# Minibinder variants against ribosomal protein uL14m

The target is large ribosomal subunit protein uL14m from Dikarya.

Target sequence: MINLKTMLYVADNSGAQMAECINILKSGKYARIGDEIVVVIQKIRSSSMSTGSLNANRIRRGDIKHALVIRTKKETRRKDGRSIRFDDNACILINKKEPIGTRILGVVSAELKYKGWSKILSLAQKVV

Starting binder: DNYTLEMLRGFPREMLEAALRIFSEMVREDEENEEKGILSDEDKENRADSIRVRDLLRQVLAEQ

Structure prediction before any mutation:
Amino acid sequence: MINLKTMLYVADNSGAQMAECINILKSGKYARIGDEIVVVIQKIRSSSMSTGSLNANRIRRGDIKHALVIRTKKETRRKDGRSIRFDDNACILINKKEPIGTRILGVVSAELKYKGWSKILSLAQKVV
Amino acid sequence: DNYTLEMLRGFPREMLEAALRIFSEMVREDEENEEKGILSDEDKENRADSIRVRDLLRQVLAEQ
Repeated sequence: MINLKTMLYVADNSGAQMAECINILKSGKYARIGDEIVVVIQKIRSSSMSTGSLNANRIRRGDIKHALVIRTKKETRRKDGRSIRFDDNACILINKKEPIGTRILGVVSAELKYKGWSKILSLAQKVV
Repeated sequence: DNYTLEMLRGFPREMLEAALRIFSEMVREDEENEEKGILSDEDKENRADSIRVRDLLRQVLAEQ
């Protein structure tokens, strides 16, 4: 589960590499897969972004962005009684419920579909 | 991307405190890297922004 100060891998091609959770956008102490959080970008990728170098919208270290949790190390219980967990805590960056990047790196959880994030699933290589 | 006092005043105190810790750590890391001679020109510009945001966060928290 994700709480304040949790470090997350940014699993998209937005330009960010690592982000740290500073707020959870639901009532409760923890964010789960499919929940929105607020993060501070802690590390950016050294490669140039696909958006070019001229605009003020490029992702920088220290930016505060909304993010969607797509993987957690803590187990997620499914309705069929099975549980799933991942090797990392990962998110993608969003703006007004739209992904900032165009691709998701690695796998995402099918729970995103059930929580209404179908567009996000279309960007994923593999759904488990 | 750029924060103003007005935007920061709208954040919950817990969020402001977490952000202040993060920006303070980023500034300290950049100072250490400069002493080691590995701070890039891009990192130097980003450090100036981080210092500005840290100081704004301190100001907003002191107002509360």

All structures and binding effects here are computational predictions, not experimental measurements.

## The N-terminal loop and the contacting helices

After Y3L/I22N, the binder is predicted to lose affinity relative to the starting design, which remains the current lead. In that design, loop residue Tyr3 rests against target Ile64 and hydrogen-bonds to its backbone, while Ile22 in binder helix 2 lies against target Glu20 and Val40. The mutant cannot be placed reliably on the target, and neither substitution can be blamed alone.

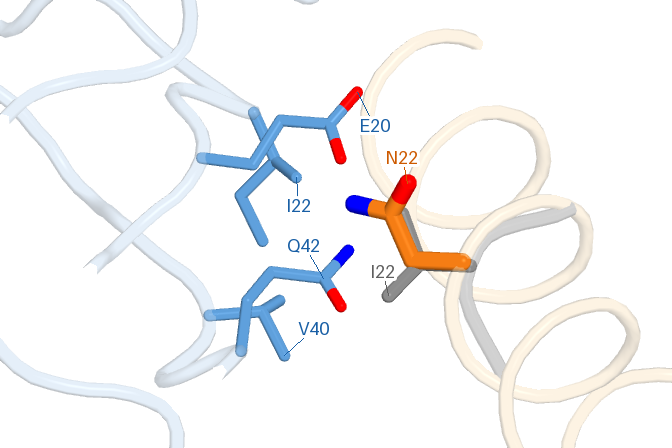
I22N is overlaid on the earlier design's pose, with the old side chain gray, the new one orange, and target Glu20, Ile22, Val40 and Gln42 blue. Throughout, dashed lines are the polar contacts of just the one model drawn; only those that persist from model to model count as bonds in the text.

N46L, in binder helix 3, leaves predicted binding about as it is. Asn46 only grazes target Arg60 and Arg61, whereas leucine settles against Arg60. Binder Glu29 meanwhile loses its salt bridge to Arg61, which may offset the added packing. The current lead stays.

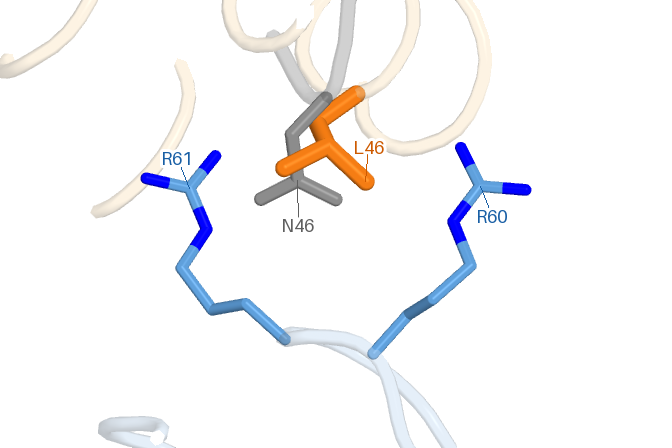
N46L is shown beside target Arg60 and Arg61.

The binder with D1R should bind the target more avidly than the current lead. Asp1 pairs with target Lys65; arginine instead forms a salt bridge with target Asp63 and lies along Arg60. These contacts apparently outweigh both the lost pair and the nearby positive charge of Arg60. D1R is carried forward.

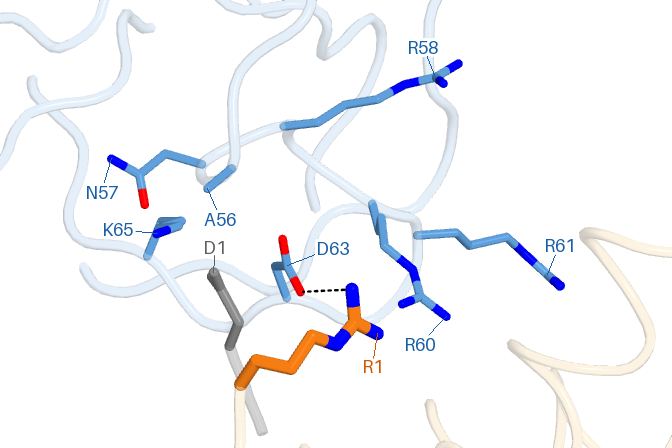
D1R is shown among target residues including Arg60, Asp63 and Lys65.

## The nonpolar face of helix 2

Carrying M15I, the binder underperforms the current lead in modelled binding. Met15 nestles against target Ile22, Asn23 and Val38, but no dependable bound arrangement emerges with isoleucine. A shorter, β-branched side chain may be unable to follow this surface as flexible methionine does.

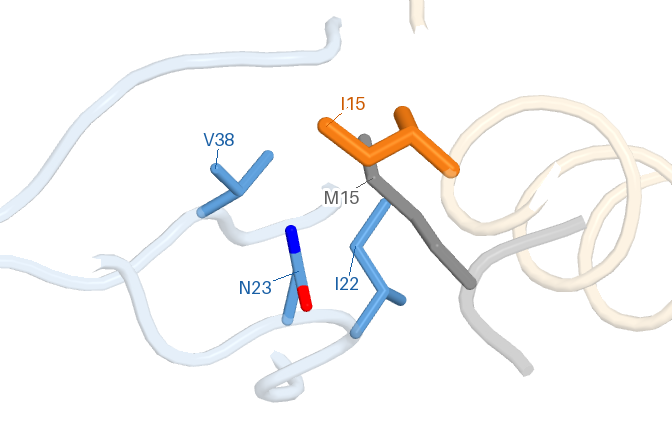
M15I is shown with target Ile22, Asn23 and Val38.

The F23S mutant looks like a step backward in the predictions. Phe23 covers target Val40 and Gly62, while the small, polar serine keeps no consistent contact. Glycine has no side chain, so a large ring is probably useful for reaching the target here. A new contact between binder Met26 and target Gln42 does not make up the loss.

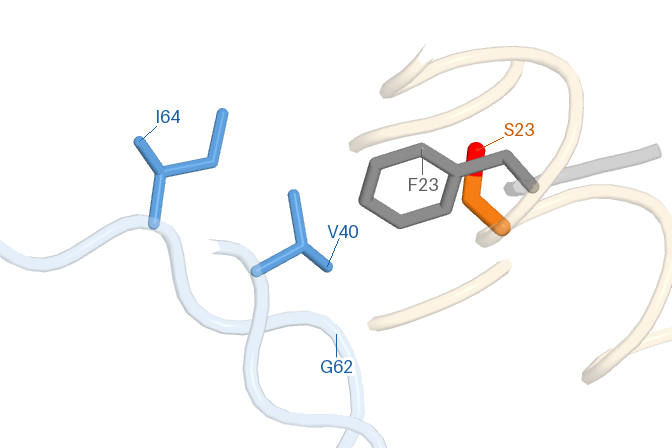
F23S is shown with target Val40, Gly62 and Ile64.

## The binder's N-terminus

After R1W, the binder is expected to show lower affinity than the current lead. Tryptophan spreads across target Arg60, Arg61, Gly62 and Asp63, hydrogen-bonding to Asp63 and the Arg61 backbone. However, the salt bridge to Asp63 disappears, and binder Phe23 comes off target Val40. The broader contact seems a poor trade for these two interactions.

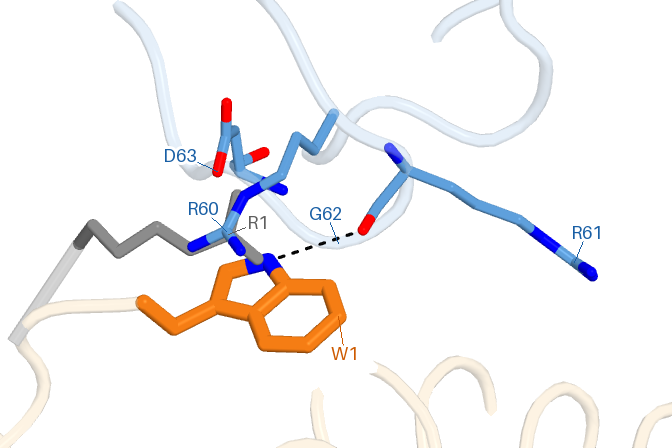
R1W is shown with target Arg60, Arg61, Gly62 and Asp63.

R1D/Y3L in the binder weakens predicted binding. Asp1 gives up arginine's contacts with target Arg60 and Asp63 and finds no lasting partner. Leu3 still touches target Ile64 but lacks tyrosine's hydrogen bond to its backbone. Either loss could contribute, and neither substitution is kept.

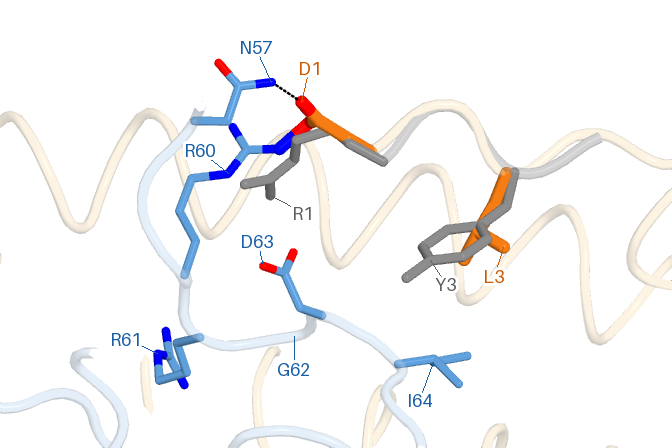
R1D/Y3L is shown among target residues including Arg60, Asp63 and Ile64.

## Helix 2 against the target's strands

The binder with M15K should bind far less avidly than the current lead, according to the model. Methionine's fit against target Ile22, Asn23 and Val38 gives way to an uncertain binding position. Lysine is also long and flexible, but burying its charge on this largely nonpolar patch is likely to be costly.

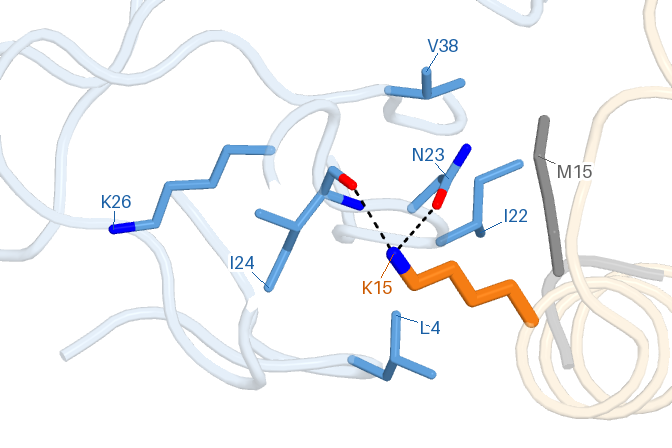
M15K is shown among target residues including Ile22, Asn23 and Val38.

With M26F, the binder outperforms the current lead in computed binding. Met26 lies against target Arg61 and Gly62; phenylalanine keeps both contacts and extends to Val40 and Gln42. The ring plausibly fills the space between the target's strands and loop more completely. Elsewhere, target Arg61 gains a hydrogen bond from binder Ser50 and loses its salt bridge with binder Glu29. M26F joins D1R in the current lead.

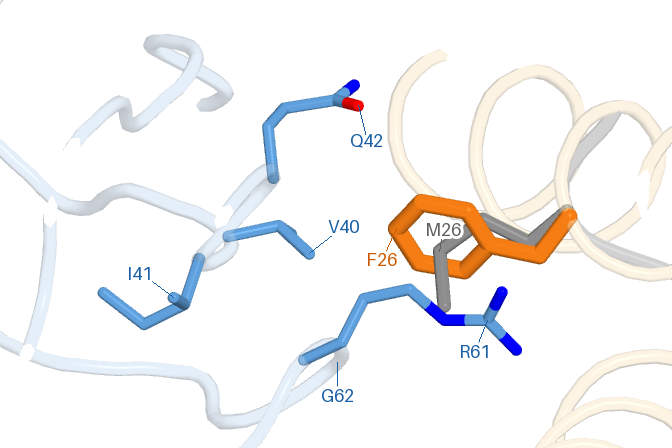
M26F is shown with target Val40, Ile41, Gln42, Arg61 and Gly62.

The F26N mutant looks like a large step backward in predicted affinity. Asparagine hydrogen-bonds to target Gln42 and Arg61 and still leans on Arg61, but the packing against Val40, Gln42 and Gly62 is gone, as is the hydrogen bond from binder Ser50. Binder Phe23 picks up target Ile64. Polar bonds appear to be no replacement for the ring's coverage.

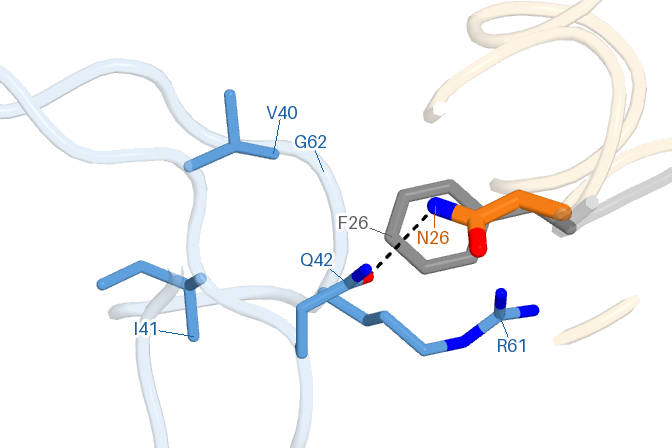
F26N is shown with target Val40, Ile41, Gln42, Arg61 and Gly62.

## Helix 3 and the target's arginine-rich loop

After N46L, tried now alongside Arg1 and Phe26, the binder shows a predicted gain in affinity over the current lead. Where asparagine merely brushes target Arg60 and Arg61, leucine packs against both, presumably along their nonpolar stems. Earlier, this substitution engaged only Arg60 and came with loss of the binder's Glu29 salt bridge, which the current lead already lacks. That context may explain the different outcome. N46L is carried forward.

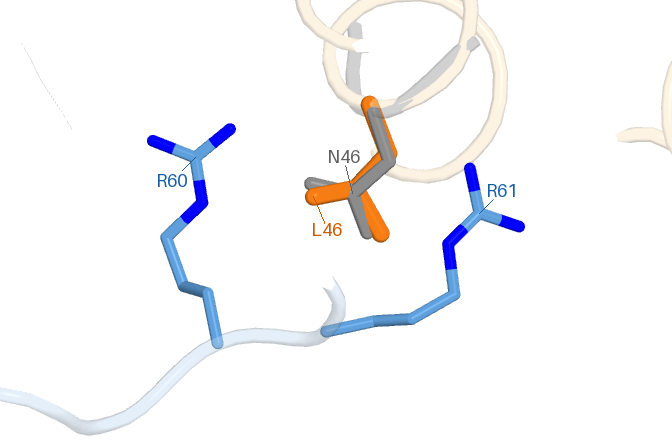
N46L is shown with target Arg60 and Arg61.

## The middle of helix 2 and the N-terminal loop

I22F in the binder sharply weakens modelled binding. Isoleucine fits against target Glu20 and Val40, whereas the phenylalanine mutant has no trustworthy docked position. The ring may be too bulky for this site, even though aromatics suit binder positions 23 and 26.

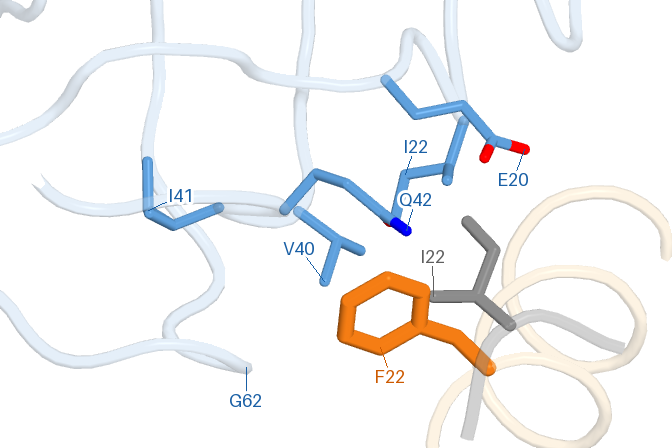
I22F is shown among target residues including Glu20, Ile22 and Val40.

The binder with R1D alone is expected to bind less avidly than the current lead. Here Arg1 hydrogen-bonds to the backbone of target Arg58, besides contacting Arg60 and pairing with Asp63. Aspartate loses all of this and puts a negative charge near Asp63, supporting a preference for positive charge at this position.

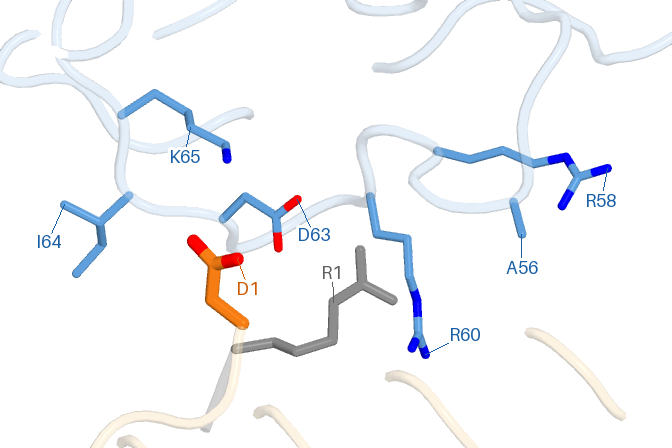
R1D is shown among target residues including Arg58, Arg60 and Asp63.

Carrying A18L/F26Y, the binder falls short of the current lead in predicted binding. Leu18 retains alanine's contact with target Ile22 and adds Lys5. Tyr26 keeps phenylalanine's contacts except target Gly62, and hydrogen-bonds to Gln42 and the Ile41 backbone. Binder Arg1, however, loses touch with target Arg58 and Arg60. The extra bulk may shift the binder, but the two substitutions cannot be judged separately, and neither is kept.

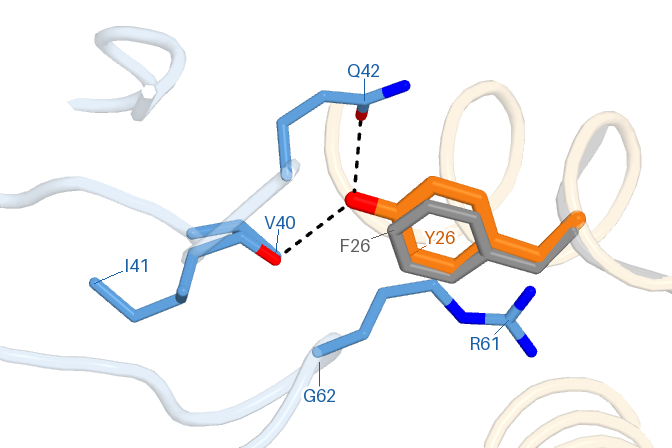
F26Y is shown with target Val40, Ile41, Gln42, Arg61 and Gly62.

The E25R/R47F mutant looks like an improvement in computed affinity. Glu25 in helix 2 has no stable partner on the target, while arginine forms a salt bridge with target Glu20 and a hydrogen bond with Gln42. Position 47 in helix 3 only skims target Arg61, before and after. The contacts suggest a role for Arg25, but no mutant isolates it, so the gain belongs to the pair. Both are carried forward.

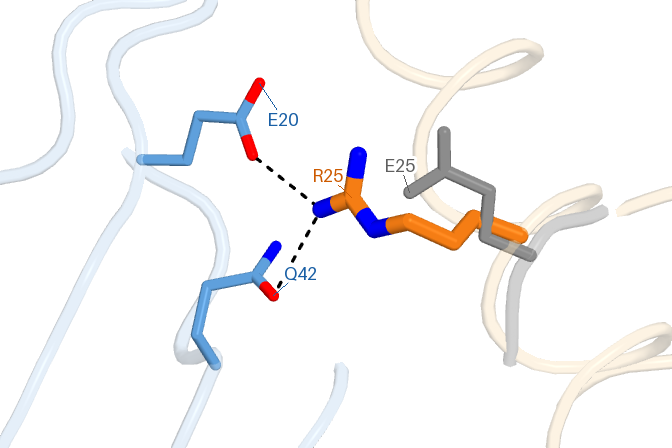
E25R is shown with target Glu20 and Gln42.

After Y3F, the binder is predicted to lose affinity relative to the current lead. The ring still meets target Ile64, but the hydrogen bond to its backbone vanishes. Binder Arg1 also loses its hold on target Arg58, Arg60 and Asp63, suggesting that the tyrosine hydroxyl helps position the whole N-terminus. Tyr3 stays.

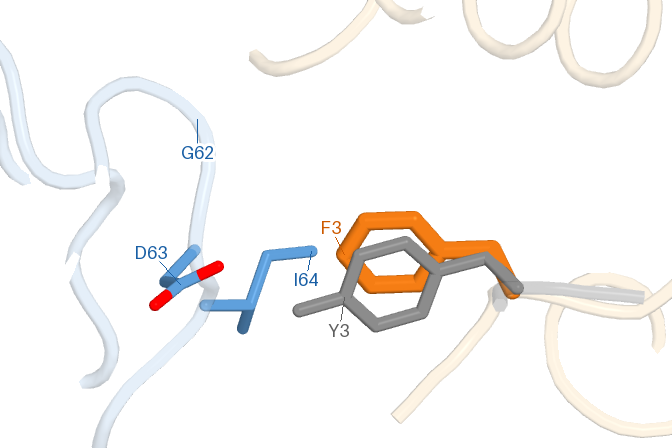
Y3F is shown with target Gly62, Asp63 and Ile64.

## The whole interface

The best design overall carries D1R/E25R/M26F/N46L/R47F. It is predicted to bind far better than the starting design, and its interface is modelled with confidence.

Final binder: RNYTLEMLRGFPREMLEAALRIFSRFVREDEENEEKGILSDEDKELFADSIRVRDLLRQVLAEQ

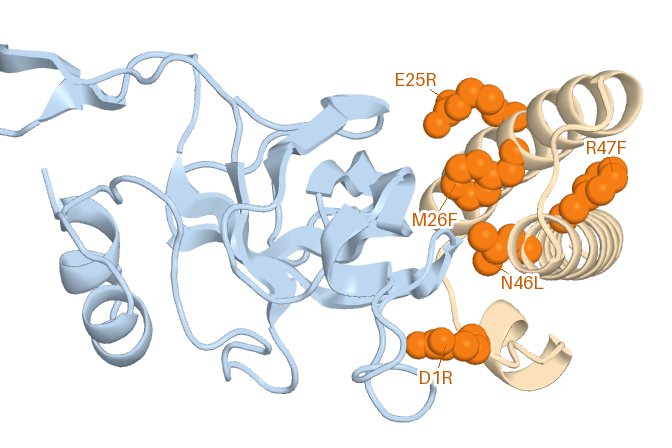
The final complex is shown with the target pale blue, the binder pale orange, and side chains that differ from the start as orange spheres.

The predictions favor a closely fitted nonpolar face on binder helix 2: flexible Met15 against target Ile22, Asn23 and Val38, compact Ile22 against target Glu20 and Val40, and the rings of Phe23 and Phe26 over the target surface around Val40, Gln42, Arg61 and Gly62. In the binder's N-terminal loop, they favor Arg1 to pair with target Asp63 and Tyr3 to hydrogen-bond to the target Ile64 backbone.

With Arg1 and Phe26 present, binder Leu46 is preferred against target Arg60 and Arg61. Binder Arg25, facing target Glu20, is favored as a pair with Phe47. Binder Asp30, Glu42 and Asp49 form modelled salt bridges with target Arg61, Arg58 and Arg60 respectively, though no mutant tests them.

The predictions argue most strongly against lysine at binder position 15, phenylalanine at 22 and asparagine at 26. They also disfavor aspartate or tryptophan at 1, phenylalanine at 3, isoleucine at 15, serine at 23, and the Y3L/I22N and A18L/F26Y combinations.